# Shaping a minibinder for an Activator of Hsp90 ATPase homologue domain

Target sequence: MAQRTEALKLRDDELFITRSFDAPLSIVWRMWQEPEHMIRWWGPEGFTVTDLSSDFRPGGAWRVGMTSSMFPKSWSSGEYLEIEPQKRIVLSFAWDDDSGETVPTTITVQFEERAGRTTQHFHQTPFTSVASRDSHVGGWNSLFNKEEQYAAALAKGIQLPQLT

Starting binder sequence: MERLKAALEREGLSDEQKETVLSIFLAVFPDGNDENIPQEQLEFIAELGKAGDEDQAWWFIDELHRHNR

Predicted structure:
């Protein structure tokens, strides 16, 4: 009897990043949904988001401008393709410059909650090269470090609503 | 790639750290040409490599390439 081996491999044109947050799903969801939260964690470490607009609905557009001491402003943008409340967001992503990355990729973010903690599954495809994919892995991981910090801080702020 | 190599040496990266940074750089800049990169940006790449910040090194080098096309 021939032994069958099934290889499950990451394709060269996609990335997956899974993160868990010490915050309930309602908090993490609002961080994506609400521009006043999104601006606080969006952008890799060392970059400042200076411009953000987001129309959080199917067919809505989003756009982010960010800068650092080392670079002129970079713009990224896309549209929300699907929104299933507190479960899934599907959005397009492209850089606004003339780079080879002006062709949109599709991002799918899926959420699950267990014992008051949120797990976020982030998928993006298709990249034009492995180097571009690996660069975006780097950028997203850096950004998700900020998301983790902000989620924990915001959850503490939710626990102190009487201060307003 | 000699300007980048010099920056890595000045920052005191280990041989392993240098190899990692140089492989990232060549993946993004296949011709290895660093002649038009401002010195400040080369030094920052070296700092990222020294700190072991591989994710930021990938992102920064690709961002550099996007702005130098």

The target is an Activator of Hsp90 ATPase homologue 1/2-like C-terminal domain-containing protein from Pseudomonadota. Its site combines a helical stretch (A131 to S142), strand residues (M66, F71, S74, W95) and loops (P44, E45, F47, M70, D97, S99, E101). The 69-residue binder meets it mainly through helix 4, with support from helix 3.

All structures and binding effects here are computed, not measured. Each variant is built on and compared with the reference, the best design so far.

## F60A

What happens when a phenylalanine in binder helix 4 shrinks to alanine?

Result: F60A is predicted to improve binding and becomes the reference. The old ring lies against target M70 and F71, whereas alanine only grazes F71. Binder F44 now reaches F71 too, suggesting that the smaller residue makes room for its neighbour.

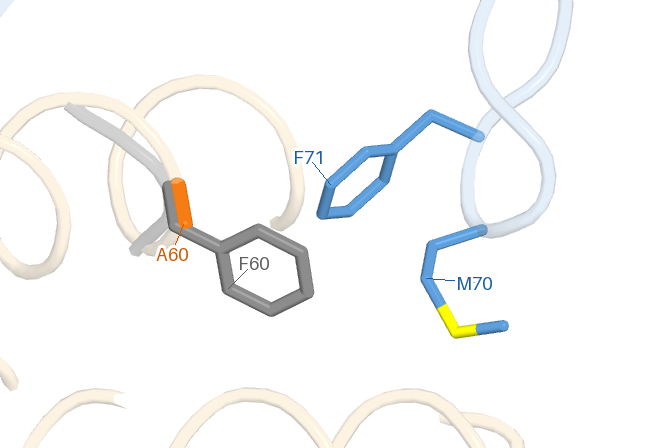
F60A beside target M70 and F71, with the old side chain gray, the new one orange and target residues blue. In every panel, a dashed line is a polar contact in that particular model; the text follows the consensus of the predictions, so the two can differ.

## E63M

How does methionine compare with glutamate at position 63 of helix 4?

Result: Predicted binding improves, so E63M is kept. Both side chains pack against target F47 and F71, although methionine gives up a hydrogen bond to target S74. These aromatic surroundings probably suit a nonpolar chain better than a charge.

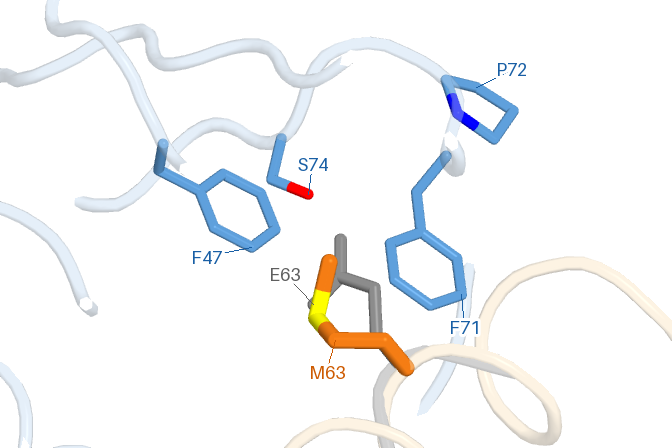
E63M with target F47, F71, P72 and S74.

## I45M

Does it matter if a branched isoleucine in helix 3 becomes a flexible methionine?

Result: I45M is predicted to impair binding severely and is dropped. Neither residue makes lasting contact with the target, yet binder Q41 loses its contacts with target M70 and F71, and binder Q56 its hydrogen bond to target E45. Isoleucine may help position the binder's helices.

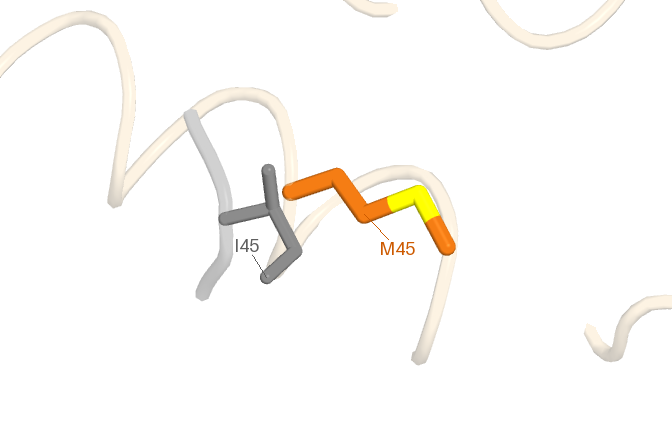
I45M, with no target residue near enough to draw.

## H65F

What about phenylalanine for histidine in helix 4?

Result: Predicted binding is essentially unchanged, and H65 stays. Neither ring engages the target consistently, so the added hydrophobicity apparently finds no partner.

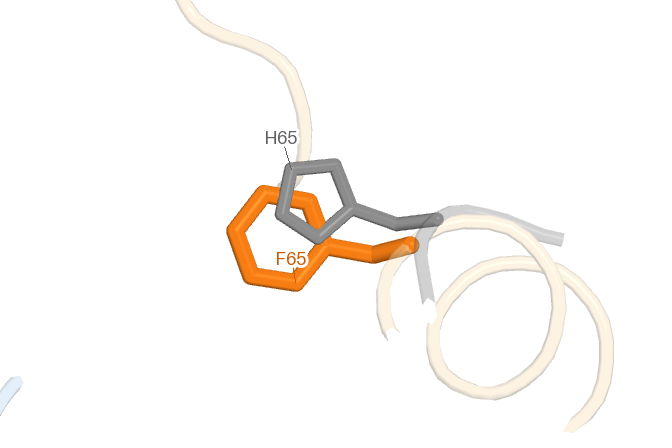
H65F, with no target residue within drawing range.

## D55L

Can nonpolar leucine stand in for aspartate near the start of helix 4?

Result: The substitution is predicted to impair binding greatly and is set aside. Aspartate rests against target G138 and N141. With leucine, the binder cannot be placed reliably, so there are no new contacts to interpret.

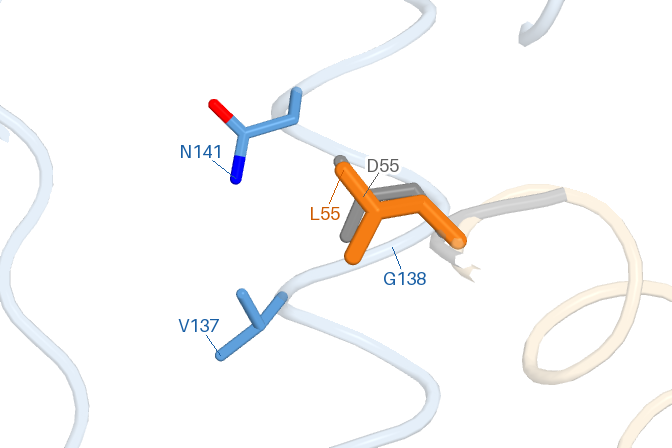
D55L near target V137, G138 and N141.

## D55E/Q56T

What if binder residue 55 lengthens with its charge intact, while its neighbour shortens to threonine?

Result: Predicted binding falls sharply, and neither substitution is kept. In the reference, D55 meets target G138 and N141, and Q56 hydrogen-bonds to target E45. The variant's placement is uncertain, and either change could be responsible.

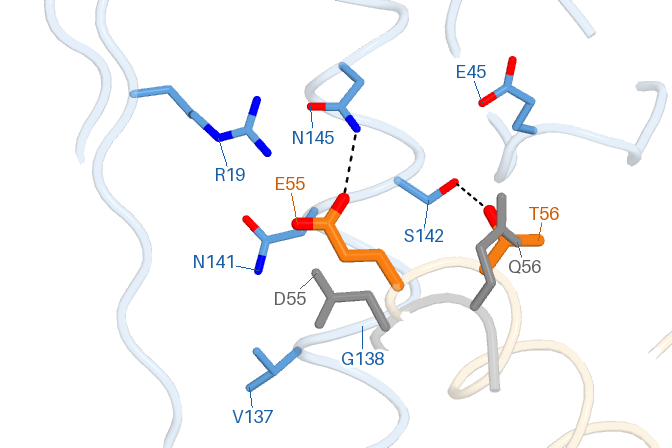
D55E/Q56T with target residues including E45, G138, N141 and S142.

## W58L/A60R

How does helix 4 fare with leucine for tryptophan and arginine for alanine?

Result: This pair is predicted to impair binding heavily and is discarded. Binder W58 normally covers target A131, D134 and S135, while A60 sits at the edge of target F71. No dependable arrangement emerges for the variant. Losing the broad ring or crowding position 60 could each explain that.

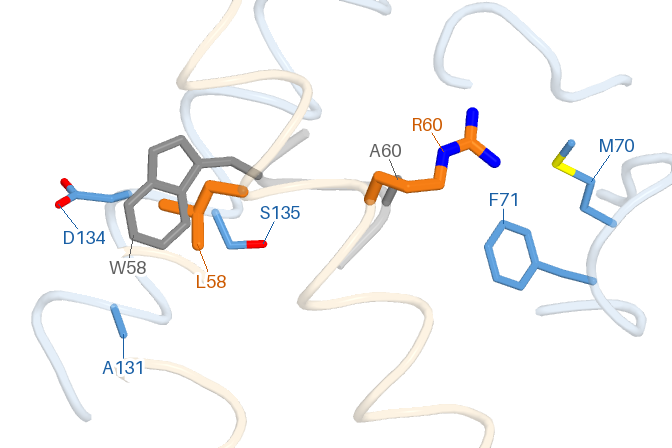
W58L/A60R with target M70, F71, A131, D134 and S135.

## M63L

Are methionine and leucine interchangeable at binder position 63?

Result: Leucine is predicted to impair binding substantially, so M63 remains. Both touch target F47 and F71, and the contacts do not explain the gap. Perhaps an unbranched chain, which methionine and glutamate share, fits better between the rings.

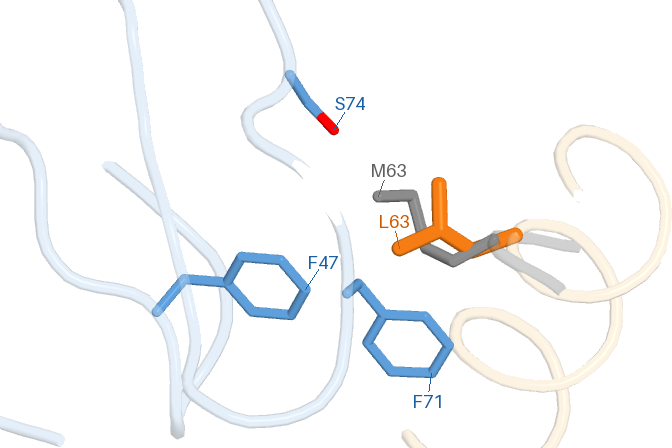
M63L with target F47, F71 and S74.

## D55I

What does isoleucine, which branches closer to the backbone than leucine, do at binder position 55?

Result: Predicted binding is much weaker, and D55 stays. As with leucine, no trustworthy placement replaces aspartate's fit against target G138 and N141. A bulky nonpolar group seems ill suited here.

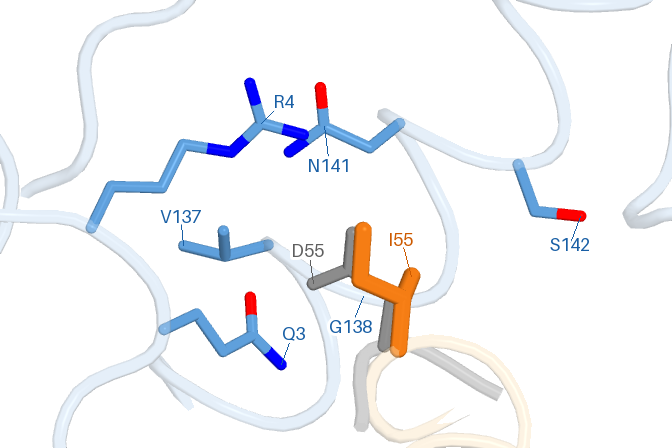
D55I with target residues including V137, G138, N141 and S142.

## R66N

What follows when arginine late in helix 4 becomes a short, neutral asparagine?

Result: R66N is predicted to impair binding and is not adopted. Arginine lies against target W95 and S99. Asparagine hydrogen-bonds to the S99 backbone and touches target G100 but leaves W95, so arginine's reach may matter more than the new bond.

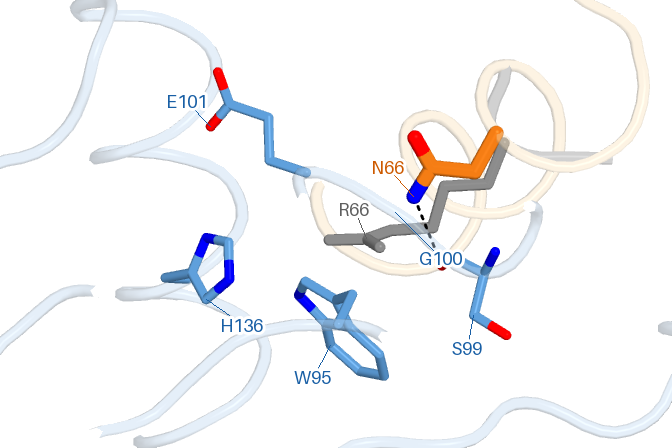
R66N with target W95, S99, G100, E101 and H136.

## D62F

How does an aromatic ring perform in place of aspartate midway along helix 4?

Result: D62F is predicted to improve binding and joins the reference. Aspartate touches only target S135, while phenylalanine also reaches target W95 and H136. Packing against those rings plausibly outweighs binder R66's lost contact with target S99.

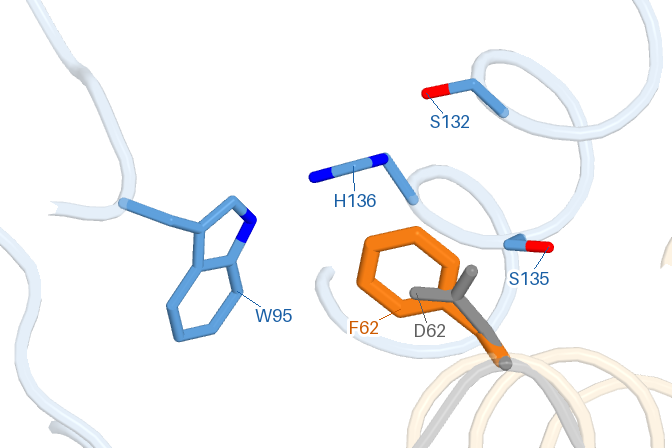
D62F with target W95, S132, S135 and H136.

## E40K

What does reversing a charge in helix 3 do?

Result: The prediction hardly moves, so the reference keeps E40. Glutamate lies against target M70, whereas lysine hydrogen-bonds to the backbone of target S69. The exchange appears roughly even.

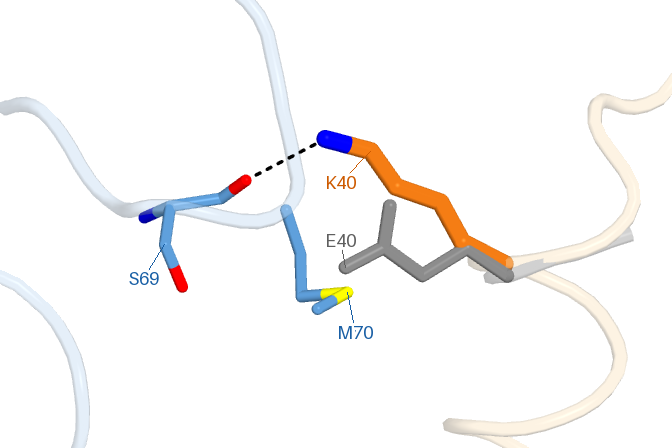
E40K beside target S69 and M70.

## R66F

Can phenylalanine take over from arginine at binder position 66?

Result: A large loss of binding is predicted, and R66 is retained. In the current reference, arginine packs on target W95, hydrogen-bonds to S74 and forms a salt bridge with D97. Phenylalanine supplies neither polar interaction and instead meets target G100 and E101. Binder F62 also loses target W95, which may add to the cost.

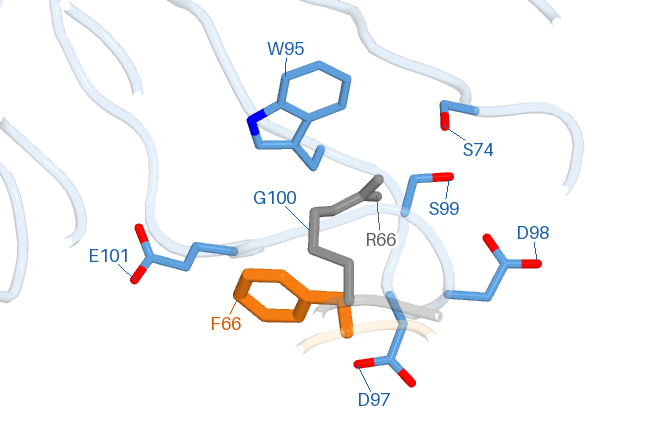
R66F with target residues including S74, W95, D97, G100 and E101.

## D55S

How does a small, polar serine do at binder position 55?

Result: D55S is predicted to impair binding strongly and is left out. Serine keeps the contact with target G138 but loses N141, suggesting that polarity alone is not enough.

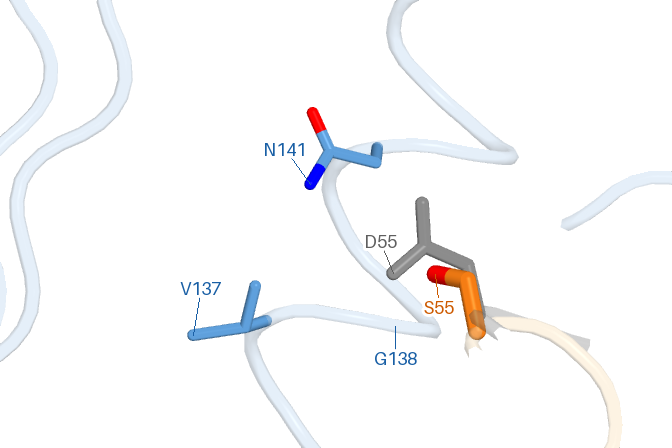
D55S with target V137, G138 and N141.

## D55T

And threonine, a methyl group larger than serine, at the same position?

Result: Predicted binding again drops steeply, leaving D55 in place. Threonine likewise touches target G138 without N141. Taken together, the variants here suggest a need for aspartate's particular combination of length and charge.

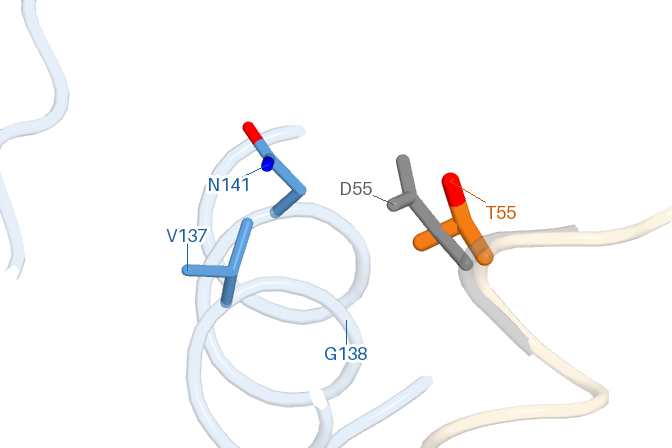
D55T with target V137, G138 and N141.

## W59F

What happens when tryptophan 59 in helix 4 becomes the smaller phenylalanine?

Result: W59F is predicted to improve binding and is carried forward. Phenylalanine keeps tryptophan's contacts with target P44, F47, W95 and G139, and adds target M66, which tryptophan touched in the starting design. Binder A60, F62 and R66 gain contacts as well, so the smaller ring may let the helix settle more snugly.

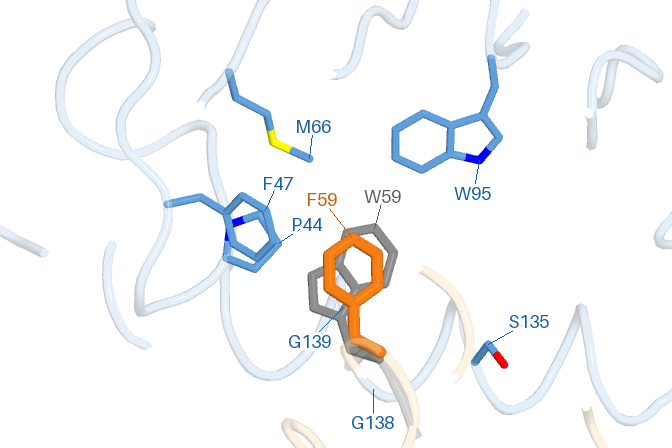
W59F with target residues including P44, F47, M66, W95 and G139.

## E40K/Q56N

What if lysine at binder position 40 comes with a shorter amide at position 56?

Result: Together they are predicted to improve binding, and both enter the reference. K40 packs against target M70, which E40 now only brushes. N56 preserves glutamine's hydrogen bond to target E45 and adds one to target S142. E40K alone made little difference on an earlier reference, which points toward Q56N, though that substitution is never tested by itself.

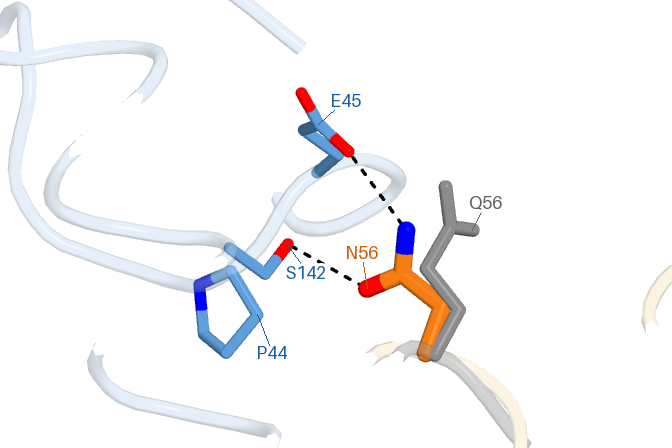
Q56N with target P44, E45 and S142.

## M1P

Does proline at the binder's first position make a difference?

Result: Predicted binding stays about level, and M1 is kept. Neither residue at this loop position has a stable contact with the target.

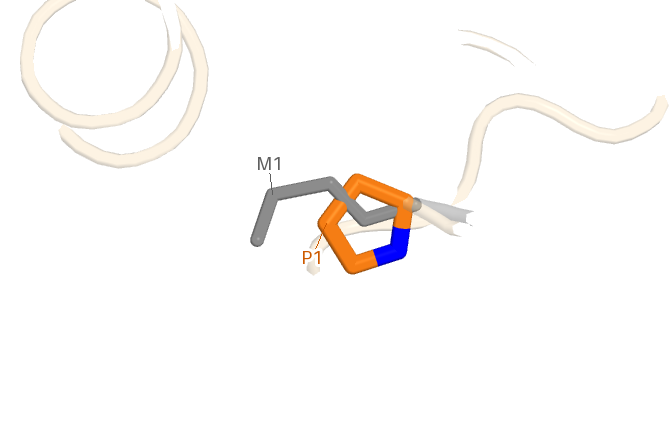
M1P, with no target residue close enough to show.

## V28A/R66Y

How do alanine for valine in helix 2 and tyrosine for arginine in helix 4 work together?

Result: The pair is predicted to impair binding severely and is rejected. Alanine loses valine's faint contact with target A131 and S135. Tyrosine hydrogen-bonds to target E101 but gives up arginine's links to target S74, W95 and D97, and binder F62 parts from target W95, E101 and H136. The resemblance to R66F implicates tyrosine, although V28A may contribute.

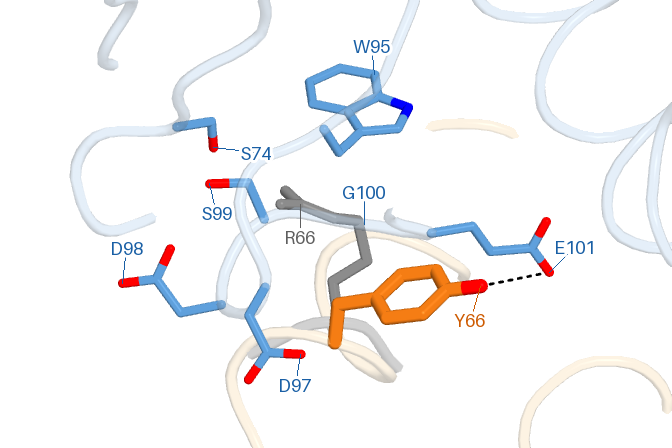
R66Y with target residues including S74, W95, D97, S99 and E101.

## The best design

The best design carries E40K/Q56N/W59F/F60A/D62F/E63M. It is predicted to bind far better than the starting binder, with a confidently modelled interface.

Final binder sequence: MERLKAALEREGLSDEQKETVLSIFLAVFPDGNDENIPQKQLEFIAELGKAGDEDNAWFAIFMLHRHNR

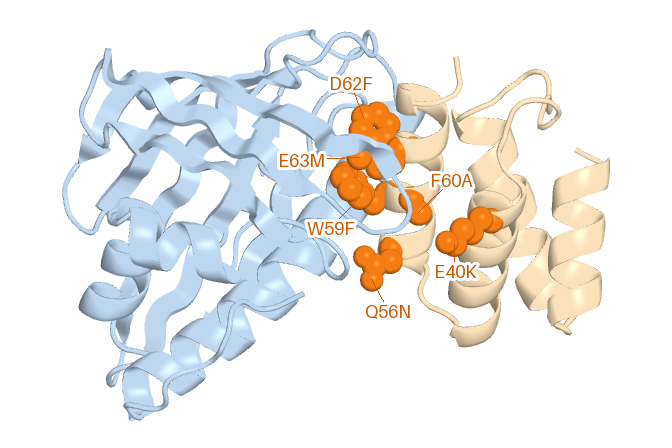
The whole final complex, with the target pale blue, the binder pale orange and side chains that differ from the start as orange spheres.

## What this target wants

The predictions favor a carefully sized nonpolar face on binder helix 4. Phenylalanine at 59 fits among target P44, F47, M66, W95 and G139, and phenylalanine at 62 meets target W95 and H136. Methionine at 63 suits target F47 and F71. Alanine at 60 appears to leave room for binder F44 to cover target F71 alongside M70.

Around that face, they favor specific polar side chains: aspartate at 55 against target G138 and N141, and arginine at 66 reaching target S74, W95 and D97. Asparagine at 56, bonding to target E45 and S142, and tryptophan at 58, over target D134 and S135, also look useful, though the evidence for both comes from paired substitutions.

The predictions argue against replacing binder D55 or R66, using leucine at 63, or putting methionine at 45, even though that position makes no steady target contact. The substitutions tried singly at binder positions 1, 40 and 65 matter little.